The target is the XkdN-like protein.

Target sequence: MSNIIDKLMEKDLDTLKEASKKDLEITRLSEVFNEPFTVTVKEISYKRIADLRMLATEDGIADESQFLQFVVTDGIVSPDFGAKELLQKFQVPSKQALFTKLFKAGELELIAREVLALSGYGDKAIKKAINEVKN

Starting nanobody, numbered sequentially along the chain: EVQLVESGGGVVQPGGSLRLSCAASGFTVSSLRMYWYRQAAGIERELIASISTRGSIQYVDSVKGRFTISRDNSENTMYLQMNSLRAEDTGLYYCAALNTRIELMTEYWGQGTLVTVSS

Structure prediction before any mutation:
Amino acid sequence: MSNIIDKLMEKDLDTLKEASKKDLEITRLSEVFNEPFTVTVKEISYKRIADLRMLATEDGIADESQFLQFVVTDGIVSPDFGAKELLQKFQVPSKQALFTKLFKAGELELIAREVLALSGYGDKAIKKAINEVKN
Amino acid sequence: EVQLVESGGGVVQPGGSLRLSCAASGFTVSSLRMYWYRQAAGIERELIASISTRGSIQYVDSVKGRFTISRDNSENTMYLQMNSLRAEDTGLYYCAALNTRIELMTEYWGQGTLVTVSS
């Protein structure tokens, strides 16, 4: 059996950690528009997640809702919700403010959960190995 | 219009000190949560220090004990006092402010000021 260290020596770090993406359909908005309403999300780096948690902490108190809003903001890569015409139409200064008008609270939480799952925070990222040598 | 303008960057030797300023307009420095970030070449921008509207302060471990964040309401300016500077502190330093009101939620950024620590 090849040594795992030998296998790691054969691969570039970039190949091992290619960022993942996925499409999410927001079913409520699909019904409003009579066509699929889809956003594309990507994973967020370990370092950036740590920064977002620090940003979402004030006076020693973590604000989970604010953290999830930061995750959605960083995680959505398309469409461009920061487009000037959209911000003007909805009279908001930023895509962060637009998301709170566009999505229901539960939809924002679900989108953030998908971004976090892509970032390795899902229940299926790690499983216990079967111990072959118990006796 | 909210604007943040950094200043005070420069070249300094290891062990030296610099004081960065972030002049704010369009809001009072105590009314928004404020942050310092830095970015070395080829590296993702990182948060290094924050100060809440109530004055609670956080630092990442790599700068704790060496850097001090503060603000002065009379000059509407946030500061970063950087002591015991090291080569790895070299980078662009940005200030940022966060409006957390739900319908106005926005992150504002300055342009950055360059800090170079070299002998």

All structures and binding outcomes here are model predictions, and experiments might show something different.

The first candidate is I102->P in the binder's CDR3, where the isoleucine rests against the target's T100. The variant is predicted to bind better than the starting design and becomes the reference, the design that candidates have to beat. The proline only grazes target residues Q69, A97 and T100, so added contact does not explain the gain. Since proline restricts the backbone, it may help hold the loop in a useful shape.

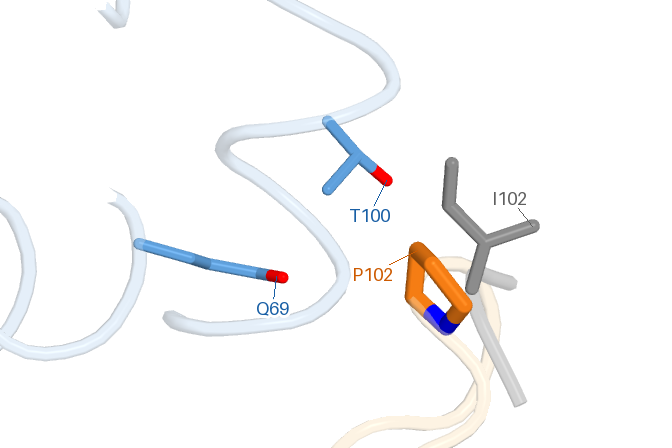
The I102->P swap, with the old side chain in gray, the new one in orange, and target residues Q69 and T100 in blue. In every panel, a dashed line is a polar contact in that particular model; the discussion ignores those that don't recur across predictions.

Next comes S52->N/E103->W/M105->F. In CDR2, S52 lies against the target's E58. In CDR3, E103 skims target P93, A97 and T100, while M105 nestles among target Q69, F70 and Q96 and hydrogen bonds through its backbone to S94. The modelled interface is far worse than that of the reference, and the swaps are dropped. N52 bonds to target D59, W103 reaches target Q69, V72, T100 and L108, and F105 keeps the methionine's neighbours and adds T73 but loses the S94 bond. Fitting two large rings may displace CDR3, though no single swap can be blamed.

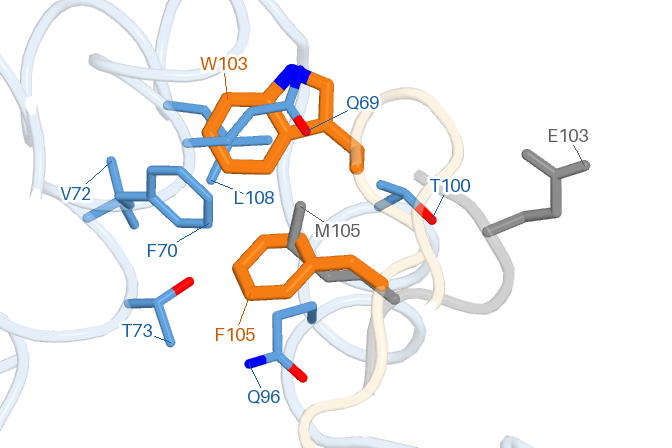
The M105->F and E103->W swaps with target residues Q69, F70, V72, T73, Q96, T100 and L108.

S52->R, on its own, replaces the small serine beside the target's E58 with a long, positive side chain. The complex is predicted to hold together less tightly than the reference, so serine stays. The arginine does form a salt bridge with E58 and bonds to the target backbone at L55 and T57. However, the binder's R33 loses its own bridge to E58, and CDR3 loses packing against target Q66 and F70. The two arginines may be competing for one carboxylate.

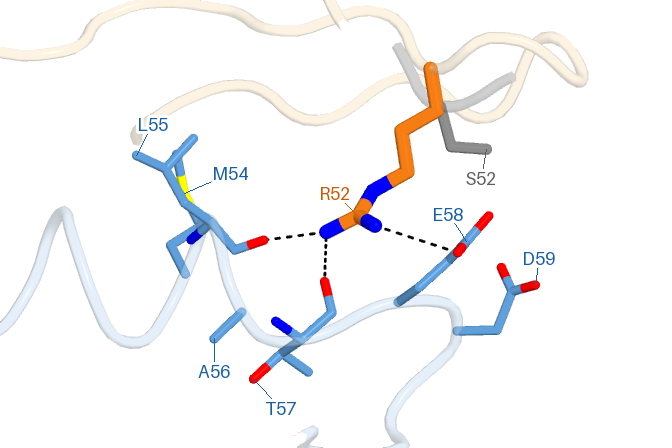
The S52->R swap beside the target stretch from M54 to D59.

Also in CDR2, R54->H alters an arginine that forms a salt bridge with the target's D59. This variant is expected to bind about equally well, and the reference stands. The histidine sits against D59 and hydrogen bonds to it, while binder S52 and T53 gain bonds to target D59 and E58, respectively. These polar contacts plausibly make up for the missing charge pair.

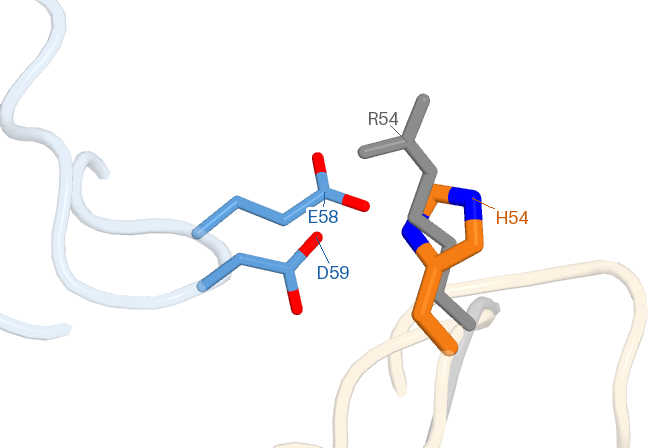
The R54->H swap with target residues E58 and D59.

The candidate S52->R/S56->N/T100->Q changes the serine next to target E58, a second serine that bonds to both backbone and side chain of target D59, and a CDR3 threonine touching target Q66. Its computed interface is far poorer than the reference's, and it is set aside. R52 again pairs with E58 as binder R33 loses that bridge. N56 retains a bond to the D59 side chain but not to its backbone, and Q100 bonds to Q66, which R33 releases. The new side chains seem mostly to displace existing interactions, although their separate costs are unclear.

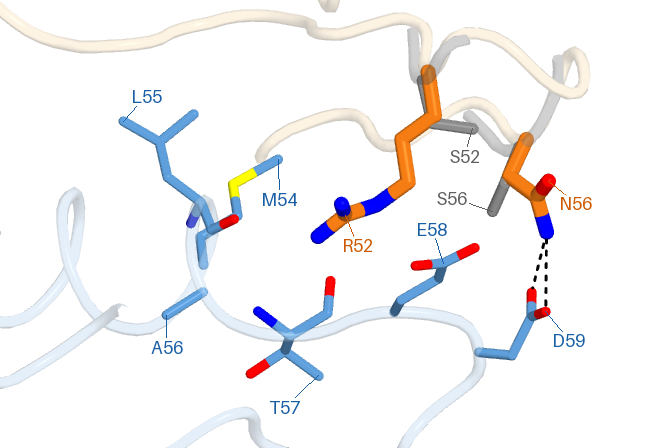
The S52->R and S56->N swaps along target residues M54 to D59.

In CDR1, Y35->L exchanges a tyrosine that leans on the target's L55. The modelled complex is tighter than the reference, and the swap is carried forward alongside P102. The leucine still meets L55. Elsewhere, binder R54 and S56 gain contacts with target E58 and the P102 backbone bonds to target Q69, while R33 and T100 let go of target Q66. A smaller, purely hydrophobic side chain may suit this helical leucine and let the surrounding loops settle differently.

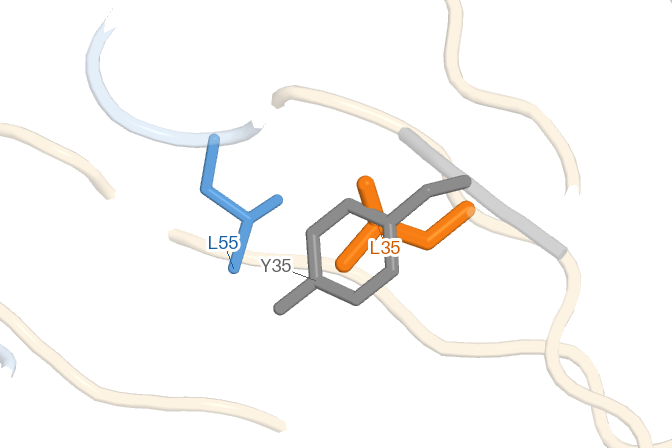
The Y35->L swap against target residue L55.

Q58->I/T100->H/M105->S spans CDR2 and CDR3. The binder's Q58 lies against target M54 and bonds to the backbone of M54 and T57, its T100 now only brushes target Q66, and M105 occupies its site by target Q69, F70 and Q96. The variant is predicted to bind far worse and is not kept. I58 still touches M54 but cannot make the side-chain hydrogen bonds, H100 makes only glancing contact, and S105 retains just Q96. Losing both polar anchoring and hydrophobic burial is a likely cause, in unknown proportions.

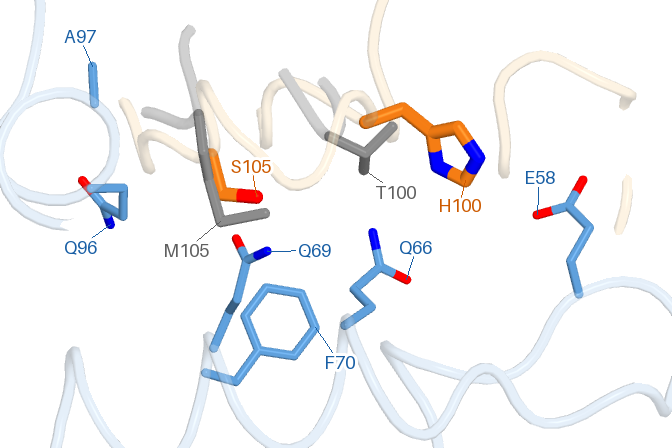
The M105->S and T100->H swaps with target residues E58, Q66, Q69, F70, Q96 and A97.

R33->K/T53->S/T106->A makes a modest change in each CDR. At this point R33 bonds to the backbone of target L55, T53 has no lasting contact with the target, and T106 rests on target S94. The predicted interface improves on the reference, and all three swaps are adopted. K33 preserves the L55 bond, S53 stays uninvolved, A106 touches target P93, and the binder's T100 regains target Q66. Trimming these side chains may ease the fit, but the contacts do not single out a cause.

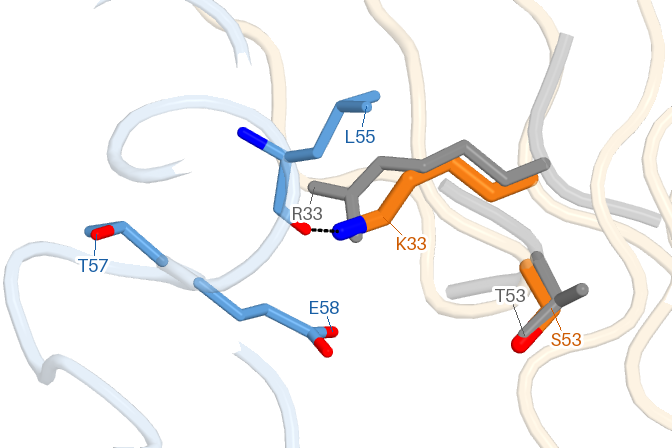
The R33->K and T53->S swaps near target residues L55, T57 and E58.

A106->T then restores threonine in place of the alanine beside target P93. The complex is computed to be about as tight as the reference, which keeps its alanine. The threonine returns to target S94, so either contact appears adequate. This suggests that the preceding gain owes more to K33, S53 or their combination than to position 106.

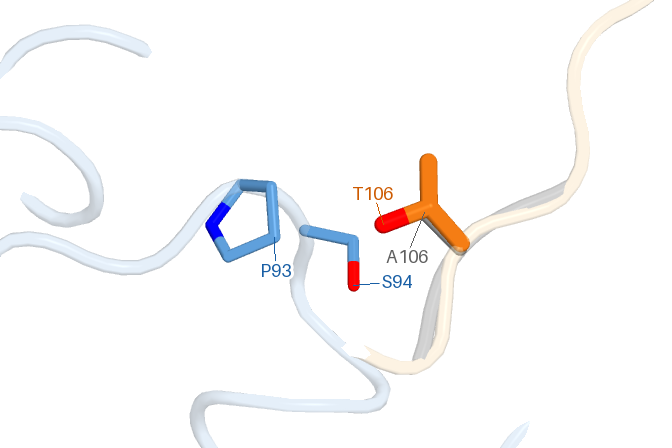
The A106->T swap with target residues P93 and S94.

In R54->K/Q58->S/M105->Y, the arginine being replaced now only skims target E58. The glutamine both touches and bonds to target M54 and T57, and the methionine contacts target Q69, F70 and Q96. The variant is expected to bind worse, leaving the reference unchanged. K54 is as peripheral as the arginine, while S58 touches M54 without the backbone bonds, and binder V60 slips off M54 too. Y105 gains a hydrogen bond to Q96 but loses Q69. Serine is probably too short to stand in for glutamine, though the tyrosine may share responsibility.

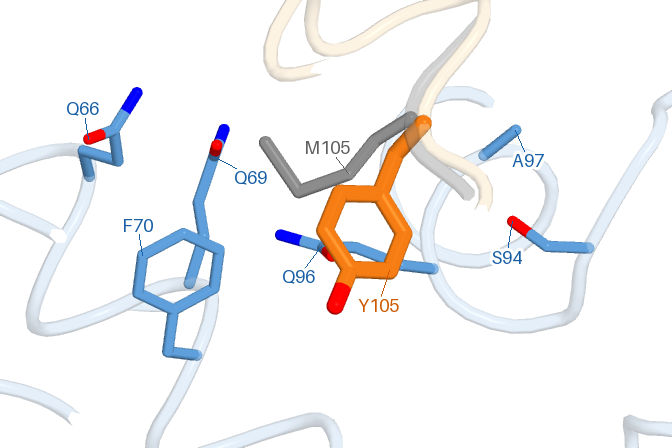
The M105->Y swap among target residues Q66, Q69, F70, S94, Q96 and A97.

L104->Y/A106->I/E107->T changes the CDR3 residues around M105. L104 grazes target P93 and A97, A106 sits against P93, and E107 makes faint contact with target R48 and Q96. The modelled interface falls far below the reference, and the candidate is discarded. The Y104 backbone bonds to target S94, I106 covers P93 and S94, and T107 has no stable partner. These contacts hardly account for so large a drop. Crowding by the target loop, or removal of a negative charge near R48, could contribute.

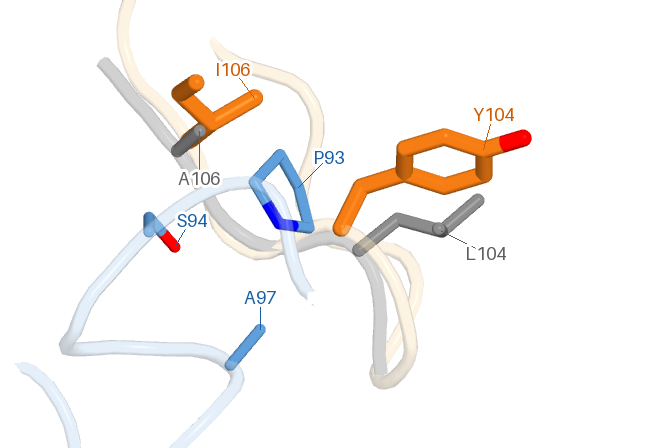
The A106->I and L104->Y swaps with target residues P93, S94 and A97.

Back in CDR2, S56->F replaces a serine that touches target E58 and hydrogen bonds to the backbone and side chain of D59. The predicted complex is about as tight as the reference, so serine is retained. The phenylalanine gives up those bonds and lies across E58 and D59. Its broader surface apparently offsets the lost polar interactions.

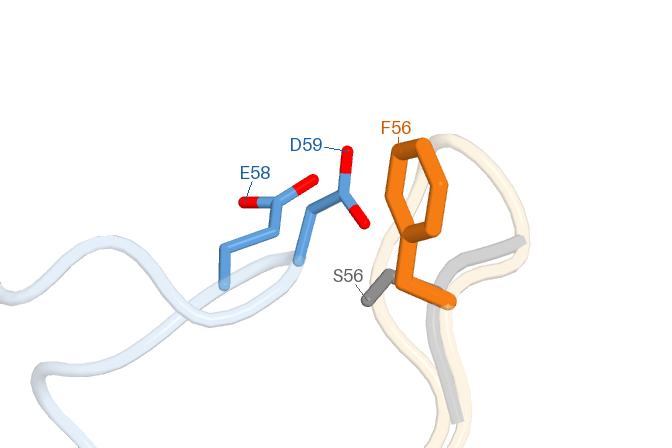
The S56->F swap beside target residues E58 and D59.

L104->F puts an aromatic ring where the binder's leucine lightly brushes target P93 and A97. The variant is predicted to bind about equally well and is not taken up. The ring makes the same slight contacts, as one would expect at an edge position where extra hydrophobic surface finds little to cover.

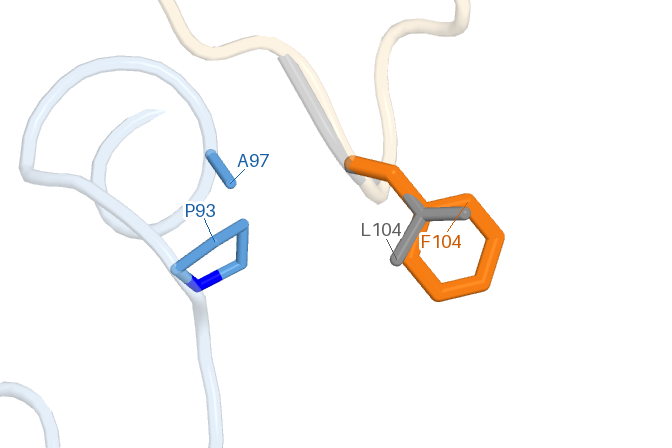
The L104->F swap near target residues P93 and A97.

K33->Y removes the CDR1 lysine that bonds to the backbone of target L55. The computed interface is worse than the reference's, and lysine stays. The tyrosine bonds to the backbone of target T57 instead. Binder Y37 and P102 gain bonds to target R48 and T100, respectively, while V60 loses target M54. The binder may be shifting into a less favorable seat despite the new hydrogen bonds.

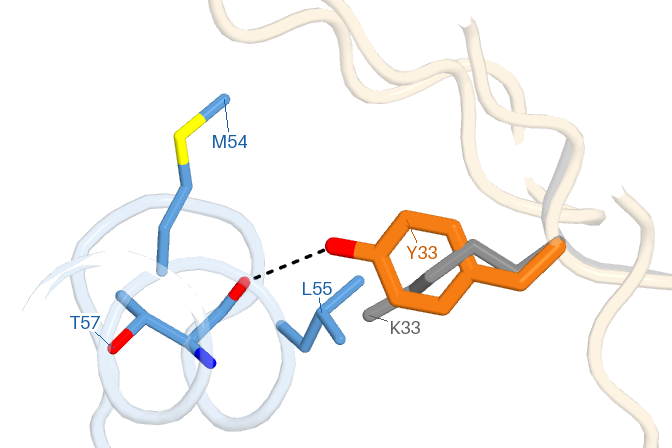
The K33->Y swap with target residues M54, L55 and T57.

K33->W replaces the same lysine, with its bond to target L55, by a larger ring system. This complex is modelled as roughly matching the reference in tightness, and lysine again stays. The tryptophan spreads over target L55 and E58, which may compensate for the missing bond and for packing lost by binder S56, V60 and T100. Neither bulk nor loss of charge alone can therefore explain the tyrosine result.

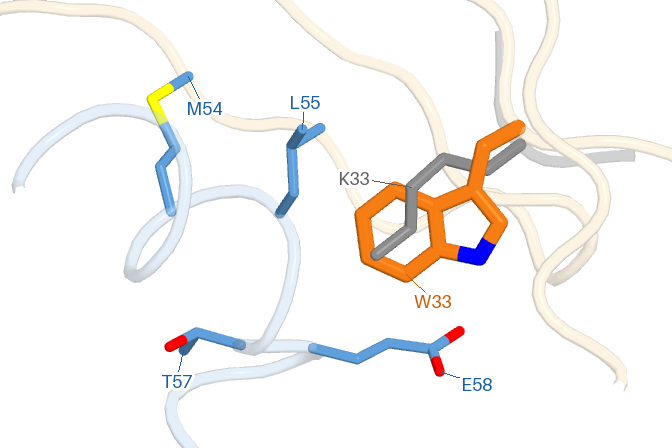
The K33->W swap with target residues M54, L55, T57 and E58.

R54->A cuts back the CDR2 arginine that makes only passing contact with target E58. The variant is expected to bind about as well as the reference, which is retained. Alanine is similarly marginal to E58, so the positive charge seems dispensable here. That also makes positions 58 and 105 the likelier sources of the loss with R54->K/Q58->S/M105->Y.

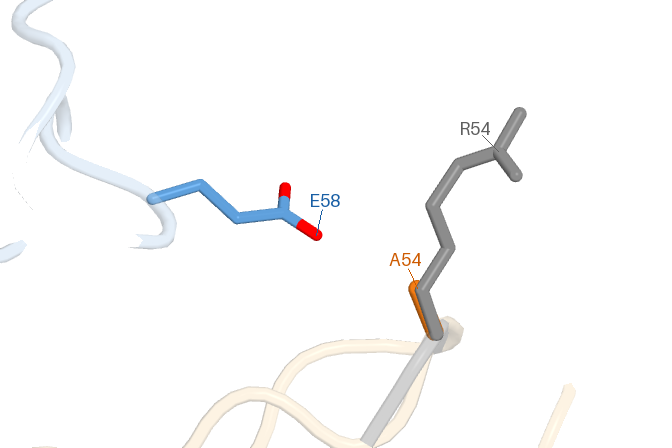
The R54->A swap near target residue E58.

The best design overall carries R33->K/Y35->L/T53->S/I102->P/T106->A. It is predicted to bind far better than the starting nanobody, and its interface is modelled with confidence.

Final sequence: EVQLVESGGGVVQPGGSLRLSCAASGFTVSSLKMLWYRQAAGIERELIASISSRGSIQYVDSVKGRFTISRDNSENTMYLQMNSLRAEDTGLYYCAALNTRPELMAEYWGQGTLVTVSS

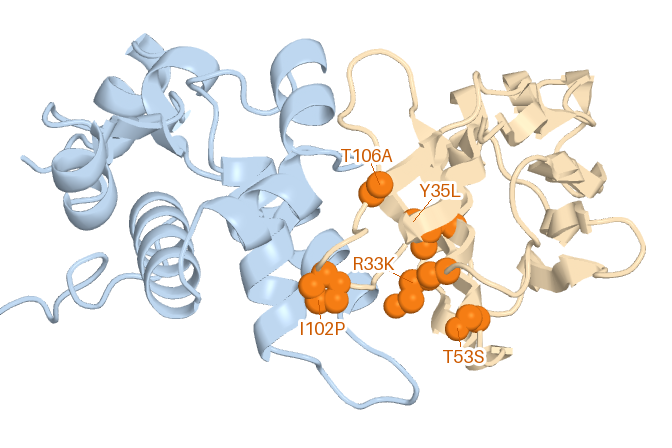
The final complex, with the target in pale blue, the binder in pale orange, and side chains that differ from the start as orange spheres.

For this target, the predictions favor a binder that covers the helical M54 and L55 with aliphatic side chains, here L35, L47 and V60, and surrounds them with well-placed polar groups. Leucine is preferred to tyrosine at 35. Glutamine at 58 and lysine at 33 reach the target backbone, with tryptophan tolerated at 33, while small serines at 52 and 56 fit the acidic E58 and D59 loop. Framework residues E44, E46 and L47 engage target S45, K47 and D51, although no swap tests their importance.

In CDR3, the predictions favor proline at 102, perhaps for loop shape, and retain the flexible, hydrophobic M105 against target Q69, F70 and Q96, with L98 also on F70 and the binder's T100 on Q66. Every candidate that replaces binder Q58 or M105 fares worse, but always in combination with other swaps, so the case for keeping them is suggestive. Binder positions 54, 56, 104 and 106 accept the single swaps tried without predicted gain. The things to avoid are arginine at 52, at least alongside R33, tyrosine at 33, and enlarging several CDR3 side chains together, since each adds contacts yet lowers predicted binding.